Designing a minibinder against a Chloroflexota DNA repair methyltransferase

A surface that mixes nonpolar side chains, loop backbone and positive charge poses a chemical problem: a binder must cover the greasy parts without stripping water from polar groups that then have no partner. The site considered here, on methylated-DNA--[protein]-cysteine S-methyltransferase from Chloroflexota, has all these features. The binder is a helical protein of 72 residues.

Target sequence: MMRILLPNEERLAEAVPFQAPPAAISQLSEDLRRFLEGEPITFTLDLLALESCSPFQQSVLVAESRVPRGCVTTYGKIAAHLGAPLAARAVGGALARNPFPIIIPCHRAIRSDRHLGGFRGGLAMKRQLLALEGVPISNDGRVLVERLHYA

Starting binder: MSEEEKAEKLLKKYRKEAEKVVKKHQKKVKKAGGGDKKAKRKYMQAMGLADMINESDDPKEAKKLLKKAEKL

Predicted starting complex, target first:
Amino acid sequence: MMRILLPNEERLAEAVPFQAPPAAISQLSEDLRRFLEGEPITFTLDLLALESCSPFQQSVLVAESRVPRGCVTTYGKIAAHLGAPLAARAVGGALARNPFPIIIPCHRAIRSDRHLGGFRGGLAMKRQLLALEGVPISNDGRVLVERLHYA
Amino acid sequence: MSEEEKAEKLLKKYRKEAEKVVKKHQKKVKKAGGGDKKAKRKYMQAMGLADMINESDDPKEAKKLLKKAEKL
């Protein structure tokens, strides 16, 4: 049970557009709860107001949304994937400002040295989300995976 | 003019210049109809550098980033 994640459930609901059907909002809330209980939920982007984000941030968020559960990527790998290898710092900033955490899994992006980097909900929560997804992390905070997504 | 006012004025200038670089590359992508992968990469790079300039509170850093964007 991810005790630290309960407030995130309410913040994520605020990111959905006002005109979304009530049943779709209710299903999203249930999917978030099931995800936090450990179920391998796949979220769609259909309800997200991505057009309110800058074009660069949209590109970053879409690329990050494709990182599977149990995988991680780095800010630099995302930047290179988008054709902007000099923009890794800008990728990190865009993910730090992600208005849709969990649905767009910004916790799955880490530093090139395999340390966690930042997370909107704090590093303890980022570590817990990765652990929930079966991603091994050393005691000093390095992610212990062999392959990076977008490598 | 105070040092703070000078810095703010420079940051505004560099952000406007960065926006012009982004628009230049956006037009190149549009002219190619989306089929020029090199133009798309330069446009993405320009947008990333412009976002960094917009977030910077240091005119020296912002100027260095702008020079990188202008070399695209």

The target presents P55, F56, S59, L82, R89, A90 and R97 on helices, with S54 and the stretch from G83 to A87 in loops. All structures and binding outcomes here are computed predictions, untested by experiment. Each variant is made from, and compared with, the best design so far, called the incumbent. Substitutions are always in the binder.

1. M44I + M47K is predicted to weaken binding, so the starting design remains the incumbent. Two flexible methionines on helix 2 give way to a branched side chain and a charged one. Neither design can be placed reliably on the target, which leaves the comparison uncertain and offers no contacts to explain it.

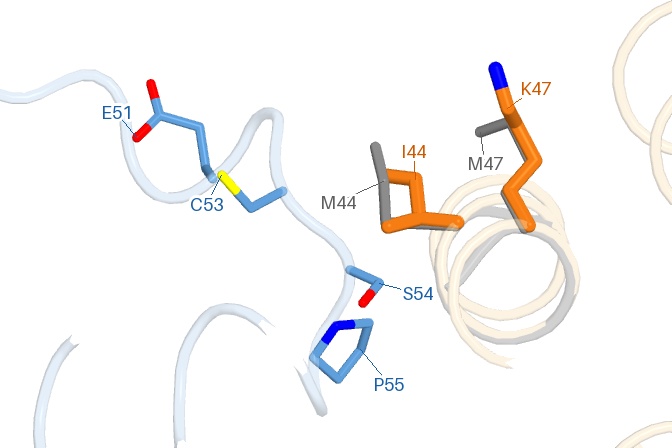
M44I + M47K near target E51, C53, S54 and P55, with the old binder laid onto the new pose, old side chains in gray, new ones in orange and target residues in blue. Here and below, any dashes link polar atoms that lie close in one sampled model; the text follows the consensus of the predictions, so the two can differ.

2. L65I is predicted to strengthen binding greatly, and this variant becomes the incumbent. The binder now takes a well-defined position on the target, although I65, on helix 3, only grazes target R89. So slight a contact hardly explains the gain. Moving the side chain's branch point may adjust how the binder's own helices fit together.

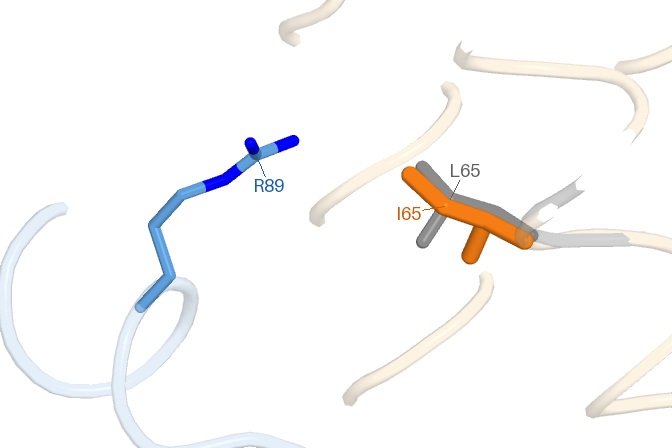
L65I beside target R89.

3. E55D weakens predicted binding and is not kept. In the incumbent, E55 on helix 2 forms a salt bridge with target R97, whereas D55 merely rests against that arginine. Aspartate carries the same charge on a side chain one methylene shorter, so the likely problem is reach.

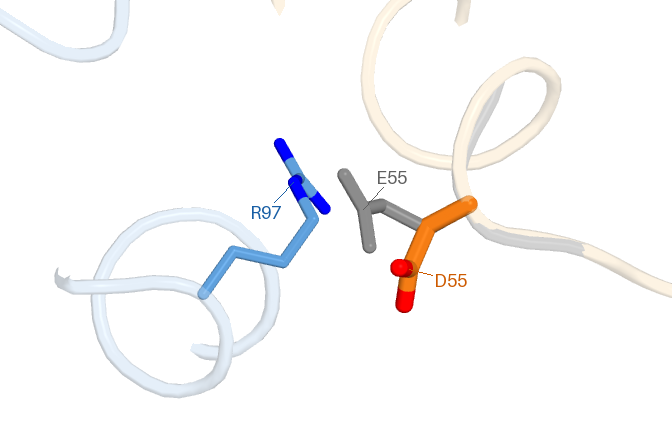
E55D and target R97, with the old binder laid onto the new pose.

4. With A39L + M47Q, binding is predicted to weaken, and the incumbent stands. Both sites are on helix 2, but neither residue at 39 makes lasting contact with the target. M47 lies against target P55 and F56, while the more polar Q47 retains only F56. Binder D51 also loses its salt bridge to target R97. Either loss could matter, and the substitutions cannot be judged separately.

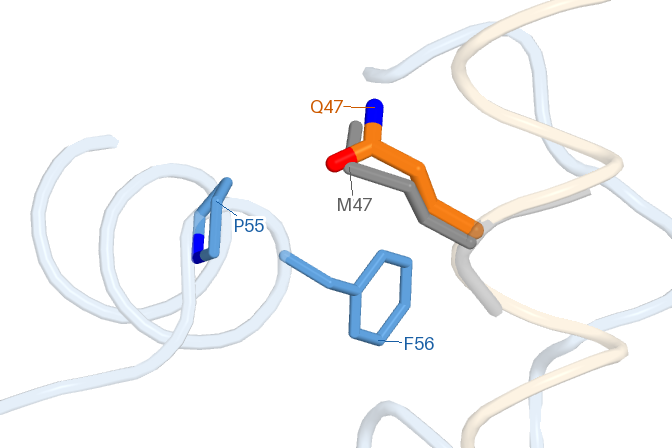
M47Q with target P55 and F56.

5. R41L is predicted to weaken binding sharply and is dropped. R41, on helix 2, leans on G83 in the target loop, and with leucine the binder has no dependable placement. No salt bridge is involved, so arginine's long reach or its compatibility with water may be what leucine fails to supply.

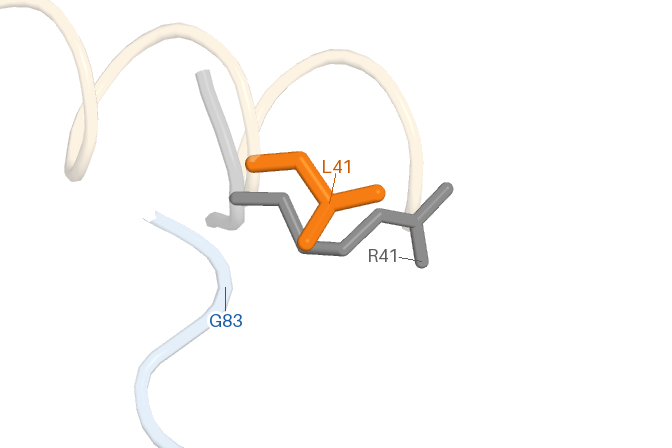
R41L next to target G83.

6. M44V brings a large predicted weakening, so methionine stays. From helix 2, M44 nestles among target F56, S59, L82 and A84, spanning helix and loop. The valine variant cannot be positioned with confidence. A short, β-branched side chain probably cannot fill the space that the long, flexible methionine occupies.

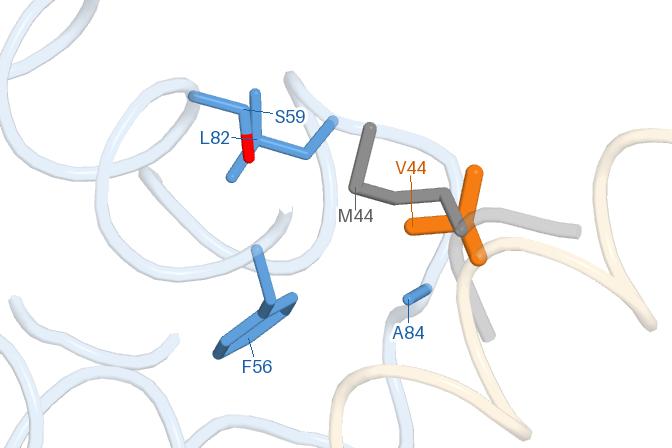
M44V among target F56, S59, L82 and A84.

7. Q45M + M52I is predicted to weaken binding severely, and the pair is discarded. On the incumbent's helix 2, Q45 contacts target A84 and L86 and hydrogen bonds to the L86 backbone, while M52 covers target A87, R89 and A90. The variant has no settled binding mode. Methionine lacks glutamine's amide, making the hydrogen bond a reasonable suspect, but this pair alone cannot assign the blame.

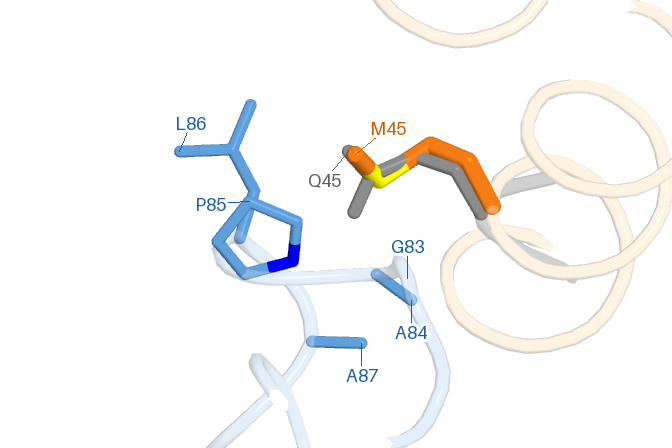
Q45M beside the target loop from G83 to A87.

8. M52I + E61D is predicted to strengthen binding, and both substitutions enter the incumbent. I52 keeps contact with target R89 and A90 but gives up A87. On helix 3, D61 preserves the salt bridge that E61 makes with target R89. Meanwhile, binder D51 loses its bridge to target R97. These contacts do not explain the gain, and neither substitution can take sole credit. Isoleucine is evidently acceptable at 52 in this setting, which points further toward Q45M as the trouble in variant 7.

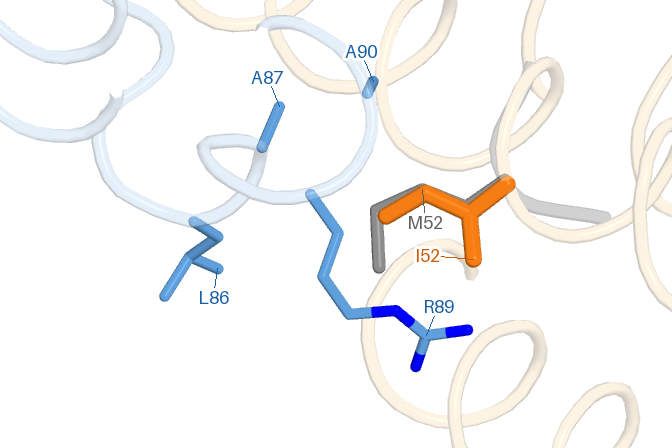
M52I with target L86, A87, R89 and A90.

9. For Q45N + D51L, the prediction is much weaker binding, and neither substitution is kept. N45 preserves the contacts with target A84 and L86, including the backbone hydrogen bond. Farther along helix 2, D51 only brushes target S54, F56, A90 and R97, whereas L51 sits against F56. Binder M44, however, loses touch with target S59 and A84. The shorter amide might shift the helix, or removing the charge near R97 might be costly. Preserving local contacts does not guarantee that the rest of an interface stays put.

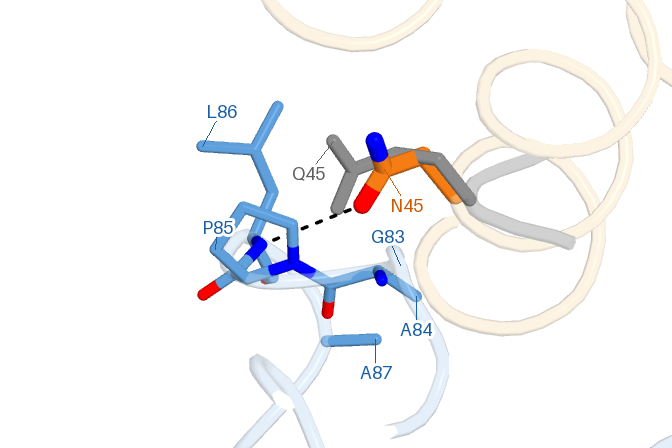
Q45N alongside target G83, A84, P85, L86 and A87.

10. M47Y is predicted to weaken binding greatly, leaving the incumbent unchanged. M47 lies against target F56, and an aromatic ring might seem a natural partner for that phenylalanine. Yet the tyrosine variant yields no trustworthy arrangement of the complex. A rigid, bulky ring may be unable to adapt to this surface as methionine does.

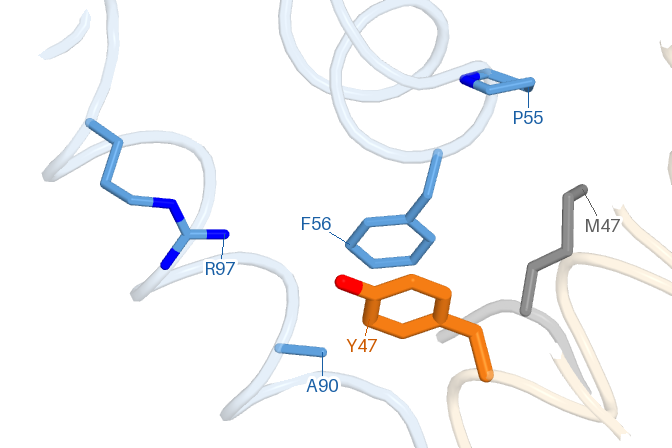
M47Y near target P55, F56, A90 and R97.

11. G48W + D51I weakens predicted binding by a wide margin and is set aside. G48, on helix 2, makes glancing contact with target F56, A87 and A90, and D51 also touches the target only lightly. After the substitutions, the binder's placement is uncertain. Glycine may allow a close approach that tryptophan blocks, so sparse contact need not mean spare room. The simultaneous loss of charge at 51 could also be responsible.

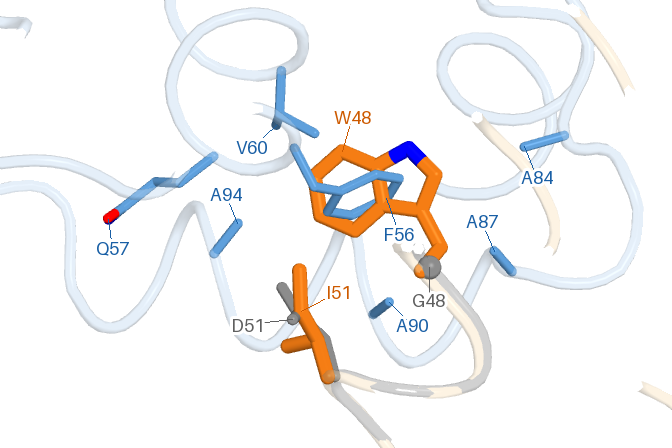
G48W + D51I laid onto the earlier design's pose, with target residues including F56, A87 and A90.

12. With R41Q + I52N, binding is expected to weaken drastically, so the incumbent is retained. R41's contact with target G83 and I52's contacts with target R89 and A90 give way to a poorly defined complex. Glutamine shortens and neutralizes position 41, while asparagine puts a polar amide where a hydrocarbon meets the target. Either change could plausibly do the damage.

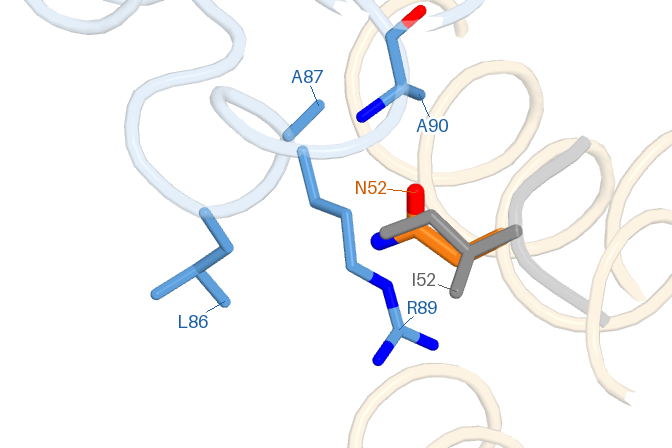
I52N facing target L86, A87, R89 and A90.

13. D51E is predicted to strengthen binding and is carried forward into the incumbent. Where aspartate only skims the surface, E51 hydrogen bonds to target S54, lies against F56 and forms a salt bridge with R97. The extra methylene appears to bring the carboxylate within reach of its polar partners while offering more nonpolar surface to the ring. This mirrors variant 3, where shortening an acid costs a bridge to the same arginine.

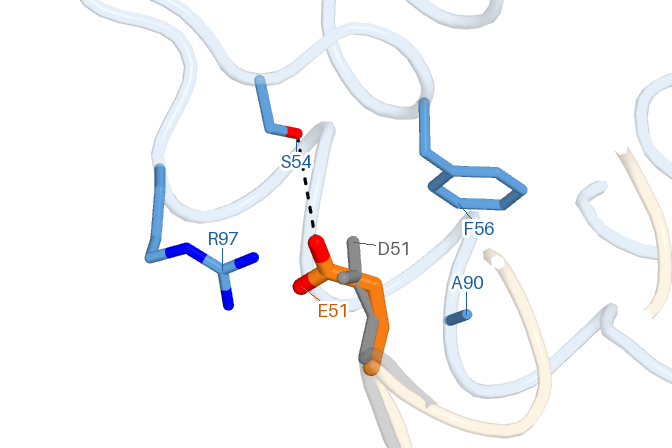
D51E with target S54, F56, A90 and R97.

14. I52Y produces a large predicted weakening and is not adopted. Tyrosine stays against target R89 and even adds a hydrogen bond to it, but loses isoleucine's contact with target A90. Both methionine and isoleucine reach that alanine, suggesting that a nonpolar fit there is worth more than the added hydrogen bond.

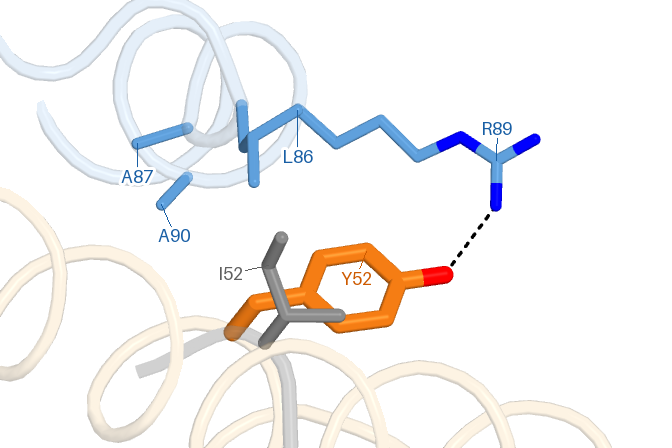
I52Y beside target L86, A87, R89 and A90.

15. Q45L is predicted to weaken binding steeply, and glutamine remains. Leucine could in principle cover target A84 and L86, but its side chain cannot replace the hydrogen bond to the L86 backbone, and no reliable complex emerges. Together with variant 7, this single substitution suggests that the loop needs a polar partner despite its greasy side chains.

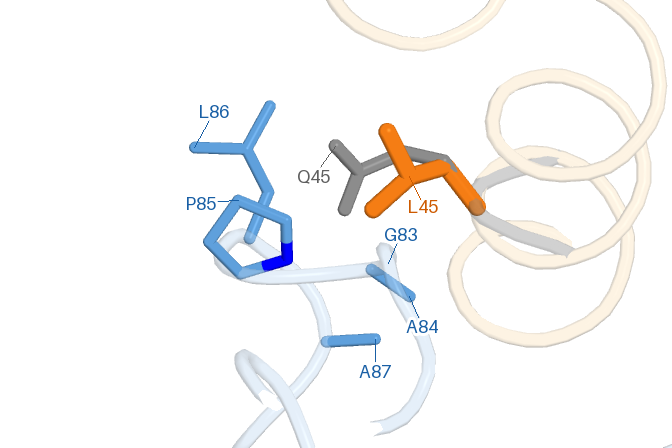
Q45L laid onto the earlier design's pose, beside target G83 to A87.

16. With E51M, predicted binding becomes far weaker, so the incumbent holds. Methionine is long and could conceivably lie against target F56, but it cannot reproduce glutamate's hydrogen bond to S54 or salt bridge with R97. The binder's position becomes doubtful, which suggests that length without the carboxylate is insufficient.

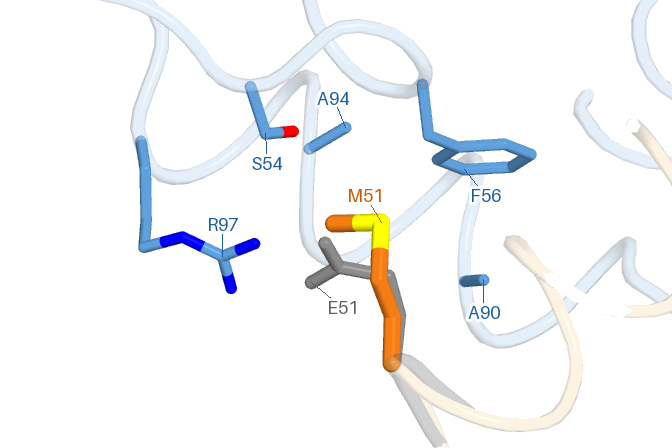
E51M laid onto the earlier design's pose, with target S54, F56, A90, A94 and R97.

17. E51A is predicted to weaken binding greatly, and glutamate is kept. Trimming the side chain to a methyl group removes the atoms that engage target S54, F56 and R97, and the binder finds no convincing placement. Alanine favors helices and is unlikely to clash, so the missing interactions are the probable cause.

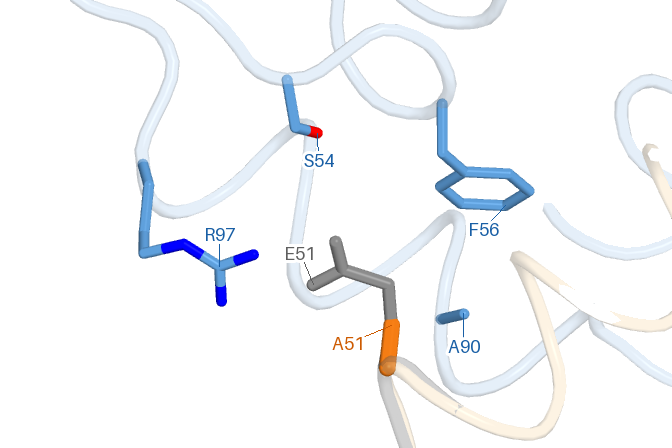
E51A laid onto the earlier design's pose, with target S54, F56, A90 and R97.

The best design overall is variant 13, which differs from the start by D51E + M52I + E61D + L65I. Its interface is modelled with confidence, and it is predicted to bind far more strongly than the starting design.

Final binder: MSEEEKAEKLLKKYRKEAEKVVKKHQKKVKKAGGGDKKAKRKYMQAMGLAEIINESDDPKDAKKILKKAEKL

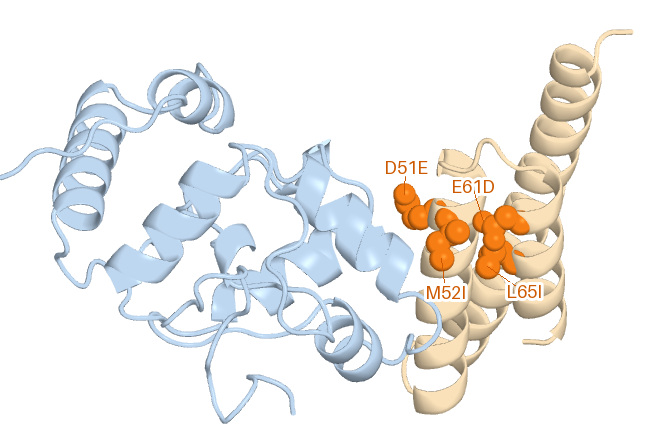
The whole final complex, with the target in pale blue, the binder in pale orange and the side chains that differ from the start as orange spheres.

Against this target, the predictions favor an interface carried mainly by helix 2. Its nonpolar part uses flexible methionines: M44 among target F56, S59, L82 and A84, and M47 against F56. Binder L49, never varied, covers target L86, and an aliphatic side chain at 52, here isoleucine, meets target R89 and A90. Arginine is favored at 41, beside target G83.

The polar contacts appear to need both suitable chemistry and sufficient reach. The predictions favor glutamine at 45 for the target L86 backbone, and glutamate at 51 for target S54 and R97. Glutamate also fares better than aspartate at 55, although it is not among the final design's main contacts. On helix 3, either acid at 61 can pair with target R89, and isoleucine is strongly preferred to leucine at 65, for reasons the contacts leave open.

The single substitutions argue against leucine at 41, valine at 44, tyrosine at 47 or 52, and nonpolar replacements at 45 or 51. Bulk at 48 and polar side chains at 47 or 52 also look unfavorable for predicted binding, though that evidence comes from paired substitutions.